Nanobody substitutions against a Thermus aquaticus universal stress protein

The target is the universal stress protein in the QAH/OAS sulfhydrylase 3' region of Thermus aquaticus: MFKTILLAYDGSDHAKRAAAVAKAEAQAHGARLLVVHAYEPVPDYLGEPFFEEALKRRLERAEKVRAEAMALTGVPREDALLLQGRPAEAILQAAIGEKADLIVMGTRGLGAVGSLFLGSQSQKVVAEAPCPVLLVR

The starting nanobody binder, numbered sequentially along its chain: EVQLVESGGGLVKPGGSLRLSCAASGFTFSSATMFWFRQAPGKEREFVSAIRPNGDTYYADSVKGRFTISRDNAKNSLYLQMNSLRAEDTAVYYCVTEVDTEYGDDFYWGQGTLVTVSS

Folding the sequences together gives this model.
């Protein structure tokens, strides 16, 4: 059924559970598994030298999140994409560009607040995805 | 919880002075680089000044020589002394810092204090 599965990963507990599910689904279908981690850009109004310092810290953290996803899923580095941008937009663009036929993601991400069933980025992905979305609690 | 509370804004005539304060809590103030930003009506946020933990200071060209940033680590307080104020200095002034949390680095903004420079 599925040939290319895209996992959206941000390091949250929901994302870790989603990684396990995505790995199992890829194995069951003999599908290619891609991992996407999106990190938000540093505000450009910050100015130098502070912009470059903040960007370096964000990239170092993003690399650690990518490495964690690779360890959890077993995907090679070329299949673990690190993208700068708003998470939902980056996930959707990657799904289109990589011709994903399933997106797997957590119901909530980092910094989830209160009793929300579904985080704002997950809501946007579900609403606009070009393919089925599997949400993991 | 990171909290940044600005005070000291108000109405002042051109050429006048104001001193802004920011009370900080919820993070290790003495280790943080602290910033002042401002936003005039209908304009984008603008860098004003920064001060590092070691005391190094930075200023936007538009305020250099007129504004002085300082900090008091014992009181967890950031200050901006604004002299020779001009109409173009009218803006909401924000106290800002980046704090490394378990959820990652983030920029925290106070609610702002309004400075109006007018005849």
């Amino acid at each position: 059924m599925f040939k290319t599965i895209l996992l959206a990963y941000d390091g949250s507990d929901h994302a870790k559970r989603a990684a396990a599910v995505a790995k199992a689904e890829a194995q069951a279908h003999g599908a290619r598994l891609l991992v996407v981690h999106a990190y938000e850009p540093v505000p450009d109004y910050l100015g130098e030298p502070f912009f470059e310092e903040a960007l370096k810290r964000r990239l170092e953290r993003a690399e650690k999140v990518r490495a964690e996803a690779m360890a959890l899923t077993g995907v090679p580095r070329e299949d673990a994409l690190l993208l700068q941008g708003r998470p939902a937009e980056a996930i959707l663009q990657a799904a289109i560009g990589e011709k994903a036929d399933l997106i797997v993601m957590g119901t909530r991400g980092l910094g989830a607040v209160g009793s929300l069933f579904l985080g704002s980025q997950s809501q946007k992905v579900v609403a606009e995805a070009p393919c089925p979305v599997l949400l993991v609690r | 919880e990171v909290q940044l509370v600005e005070s000291g804004g108000g109405l002042v005539k051109p050429g006048g002075s104001l001193r802004l304060s920011c009370a900080a809590s919820g993070f290790t103030f003495s280790s943080a680089t602290m910033f002042w930003f401002r936003q005039a009506p209908g304009k984008e946020r603008e860098f004003v000044s920064a001060i590092r933990p070691n005391g190094d200071t930075y200023y936007a060209d538009s305020v250099k020589g007129r504004f002085t940033i300082s900090r008091d680590n014992a009181k967890n307080s950031l200050y901006l002394q604004m002299n020779s104020l001009r109409a173009e200095d009218t803006a909401v002034y924000y106290c800002v810092t980046e704090v490394d949390t378990e959820y990652g680095d983030d920029f925290y903004w106070g609610q702002g204090t309004l400075v109006t420079v007018s005849s």

All structures and binding outcomes here come from computation rather than measurement.

What does R52N/G104A do to the starting binder, the first baseline?

Result: Predicted binding is reduced. In the baseline, R52 in CDR2 forms a salt bridge with target E53, and G104 in CDR3 grazes target R61. The mutant cannot be placed reliably on the target. Losing the bridge is a plausible cause, but the two substitutions are not separated.

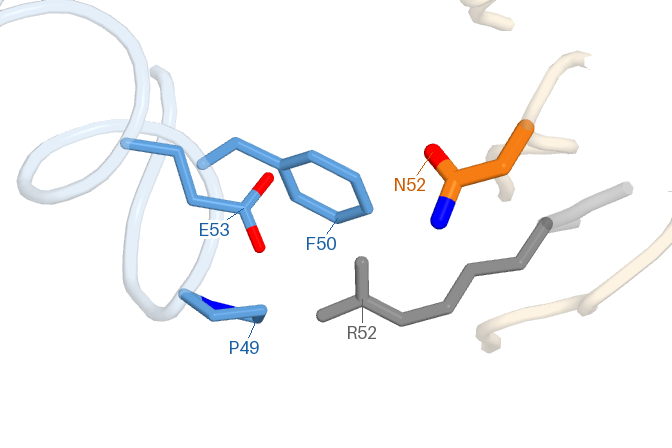
R52N, with the old side chain in gray, the new one in orange, and target P49, F50 and E53 in blue. In every panel, a dashed line is a polar contact in that particular model; the discussion ignores those that don't recur across predictions.

How does R52I fare on its own?

Result: It comes out behind in the prediction, and the baseline stays. Its binding position is uncertain, but isoleucine has no polar group to offer target E53, which may explain the loss.

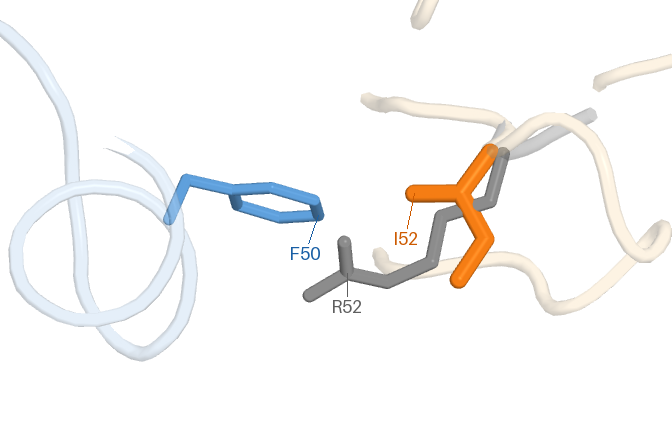
R52I near target F50, with the old binder laid onto the new pose.

What follows from G104S/D105S in CDR3?

Result: Predicted affinity rises, and this mutant becomes the baseline. Binder position 105 trades a salt bridge with target R57 for a hydrogen bond to target R58, while S104 only brushes target R61 and L110. Binder E98 gains a salt bridge with R58, so the benefit may lie in rearranged pairing along this arginine-rich helix.

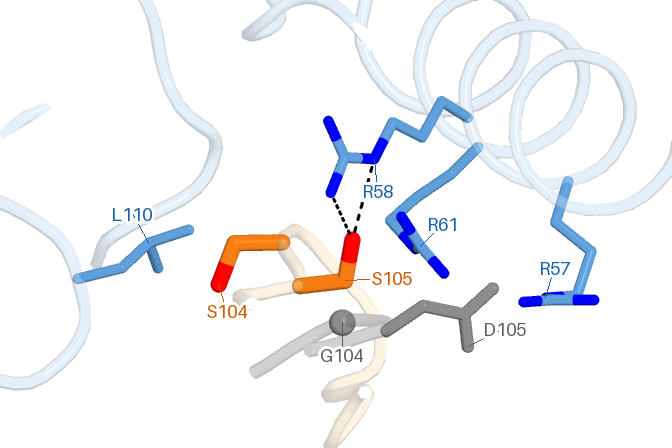
G104S/D105S with target R57, R58, R61 and L110.

How does the complex respond to Y103Q in CDR3?

Result: Predicted binding is essentially unchanged, and Y103 stays. The tyrosine rests against target G11, V65 and L110 and hydrogen-bonds to target E68, whereas glutamine only skims target R61 and L110. The contacts do not explain why this loss costs so little.

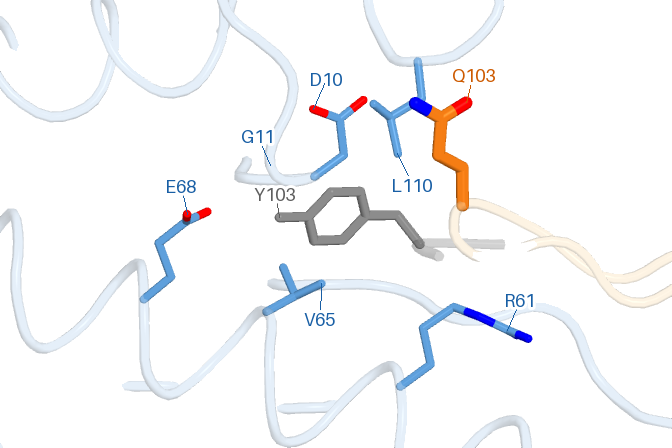
Y103Q with target D10, G11, R61, V65, E68 and L110.

What about Y103G/S104P in the same loop?

Result: The mutant comes out about level in the prediction and is not kept. Both new residues make only glancing contact. Binder E98 loses its bridge to target R58, while binder S105 gains a hydrogen bond to target R61, perhaps offsetting some of the losses.

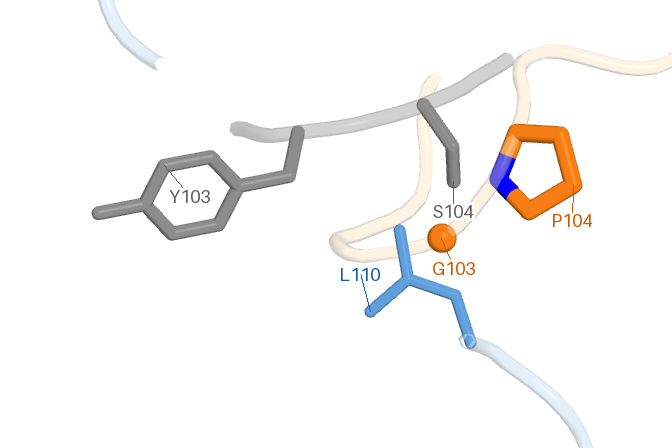
Y103G/S104P near target L110, with the old binder laid onto the new pose.

What happens with R52Y/T101E, spanning CDR2 and CDR3?

Result: The pair is predicted to stabilize the complex and is carried forward. Y52 replaces the salt bridge to target E53 with a hydrogen bond and lies against target F50 and E53. E101 keeps the backbone hydrogen bond that threonine makes to target R61. Elsewhere, binder Y103 and S105 gain hydrogen bonds to target K16 and R61, respectively, and binder T33 loses contact with F50. Tyrosine may suit position 52 by combining a broad ring with a polar reach that asparagine and isoleucine lack, though neither substitution is tested alone.

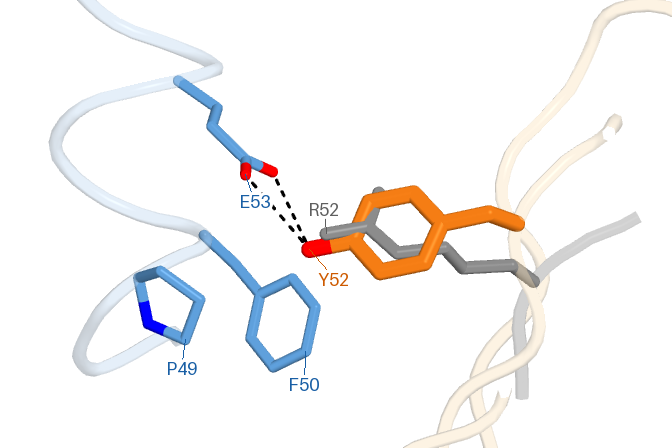
R52Y with target P49, F50 and E53.

What is the effect of E98L/S105E in CDR3?

Result: Predicted affinity falls sharply, so the baseline holds. Binder E98 pairs with target R57 and R58, and S105 hydrogen-bonds to target R58 and R61. The mutant has no dependable modelled position. Leucine cannot form salt bridges, and an acid at 105 apparently does not compensate.

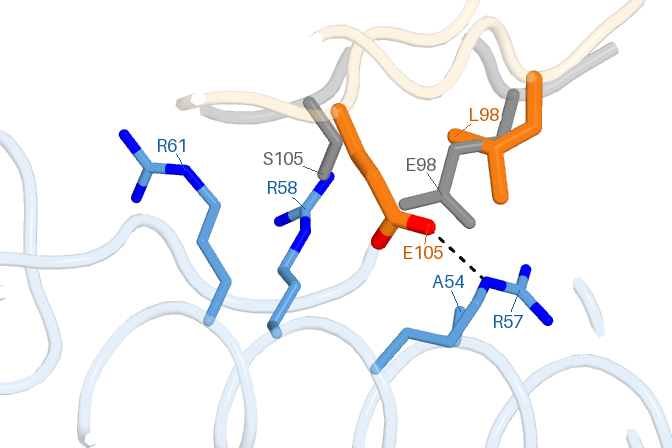
E98L/S105E with target A54, R57, R58 and R61.

How does E98A/S105D compare with the baseline?

Result: It comes out far behind in the prediction and is dropped. Again the binder's placement is uncertain. Both mutants remove the carboxylate at 98, suggesting that it anchors the loop to the target's arginines, but both also replace S105 with an acid, which may share the blame.

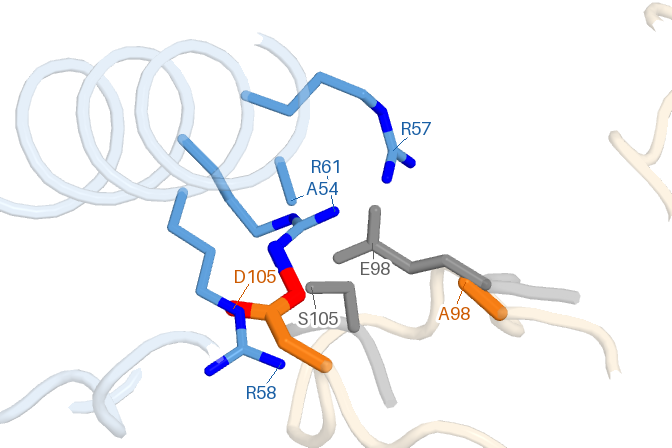
E98A/S105D with target A54, R57, R58 and R61.

Where does E102P/Y103F, in mid-CDR3, leave the binder?

Result: It is expected to be a much weaker binder and is set aside. F103 keeps the ring's packing but lacks the hydroxyl that bonds to target K16 and E68. P102 gains a backbone hydrogen bond to target R61, while binder S105 loses its bond there and binder D106 approaches the like-charged target E40. Since earlier baselines tolerate losing Y103, the hydroxyl is a doubtful sole explanation; proline may also reshape the loop.

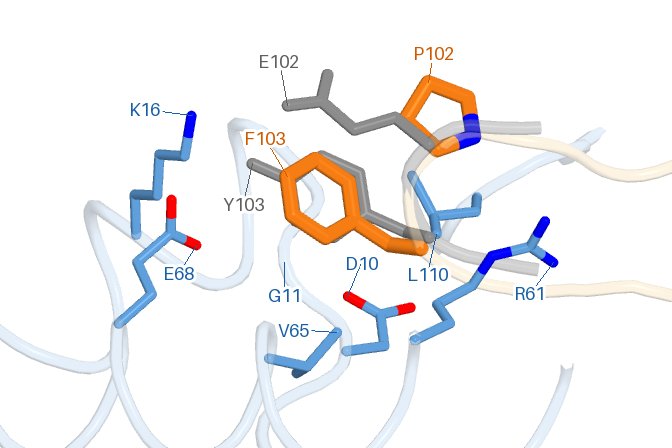
E102P/Y103F with target D10, G11, K16, R61, V65, E68 and L110.

What does E102S/S104W do in this stretch?

Result: Predicted binding is reduced, leaving the baseline in place. S102, like the glutamate it replaces, hardly reaches target R61. W104 settles against target L110, but hydrogen bonds from binder Y103 to target K16 and from binder S105 to target R58 disappear. The bulky ring may win its contact by displacing its neighbors.

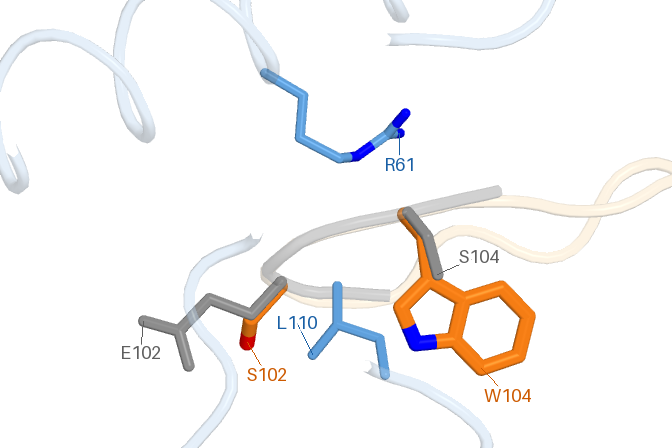
E102S/S104W with target R61 and L110.

How does E102Q/F107Q, also in CDR3, turn out?

Result: It is predicted to destabilize the complex greatly and is not kept. In the baseline, E102 is peripheral, whereas F107 sits against P43 and L46 in a target loop. The mutant yields no trustworthy arrangement, but putting a polar amide on that hydrophobic patch seems the likelier cause.

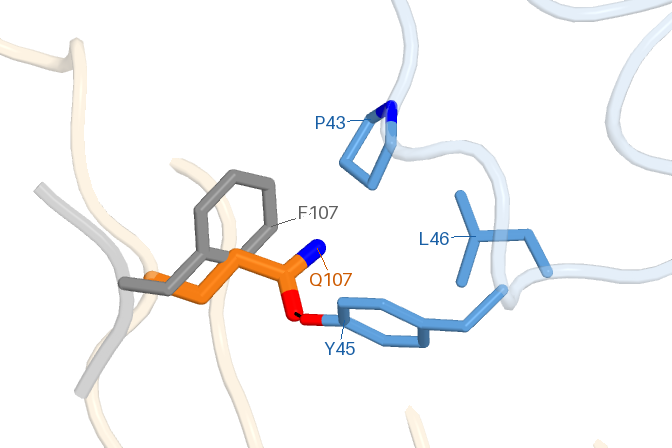
F107Q near target P43, Y45 and L46, with the old binder laid onto the new pose.

What comes of S31A in CDR1?

Result: Predicted affinity stays about the same, and S31 remains. Neither side chain makes lasting contact with the target. The backbone hydrogen bond from binder E101 to target R61 is lost without evident cost.

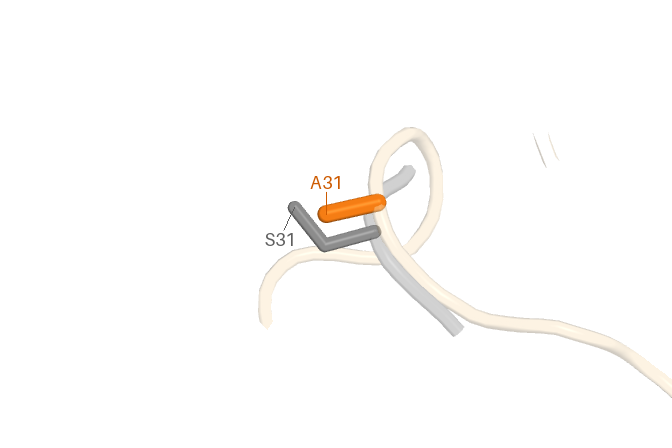
S31A, with no target residue close enough to be drawn.

How does Y58H/Y103V, in CDR2 and CDR3, perform?

Result: This mutant is expected to be a weaker binder, so the baseline stands. H58 preserves the contacts with target P49 and F50. V103 reaches only target G11, giving up the tyrosine's other packing and its hydrogen bonds. Binder D100 also loses its salt bridge with target R57, and binder E101 its backbone bond to target R61. Given the earlier tolerance at 103, these wider losses or the histidine may contribute.

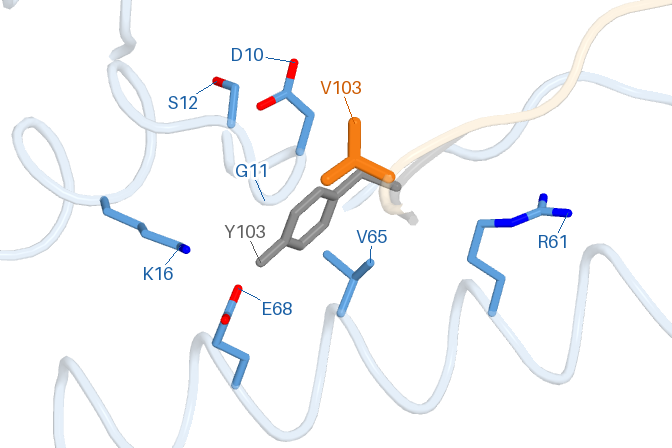
Y103V with target D10, G11, S12, K16, R61, V65 and E68.

What does D100E in CDR3 change?

Result: Predicted binding is improved, and the substitution is kept. E100 retains the salt bridges with target R57 and R61 and now also lies against R57, although binder E101 loses its backbone bond to R61. The extra methylene probably adds packing while preserving the charge pairing.

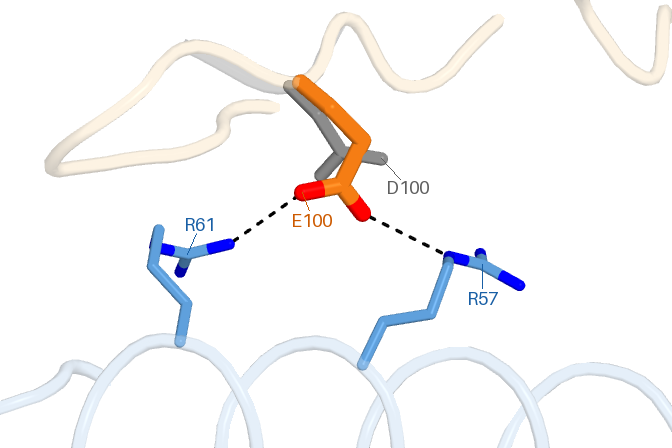
D100E with target R57 and R61.

The best design overall carries R52Y/D100E/T101E/G104S/D105S and comes out far ahead of the start in the prediction, with moderate confidence in its modelled interface. Its sequence is: EVQLVESGGGLVKPGGSLRLSCAASGFTFSSATMFWFRQAPGKEREFVSAIYPNGDTYYADSVKGRFTISRDNAKNSLYLQMNSLRAEDTAVYYCVTEVEEEYSSDFYWGQGTLVTVSS

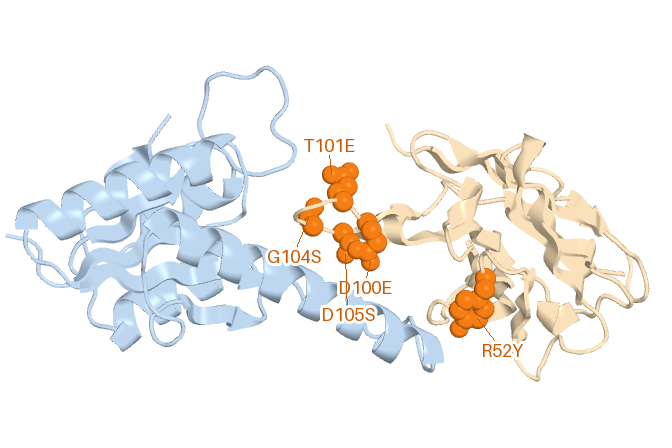
The final complex, with the target in pale blue, the binder in pale orange and the side chains that differ from the start as orange spheres.

The predictions favor a binder that covers the target's hydrophobic patch with aromatic side chains. Binder F35, F37, F47, Y58, F107 and W109, along with the small A50, meet target P43, Y45, L46, P49 and F50. At the patch's edge, a tyrosine at binder position 52 serves both target F50 and E53. Facing target R57, R58 and R61, the favored arrangement is glutamate at binder positions 98 and 100 with a small, neutral hydrogen-bonding residue at 105. Binder Y103 adds packing and hydrogen bonds, though its value seems to depend on the surrounding sequence.

The predictions disfavor asparagine or isoleucine at binder position 52, moving the acid from 98 to 105, and mutants carrying glutamine at 107, proline at 102 or tryptophan at 104. Apart from R52I, these cautions come from paired substitutions, so each residue's own share remains an inference.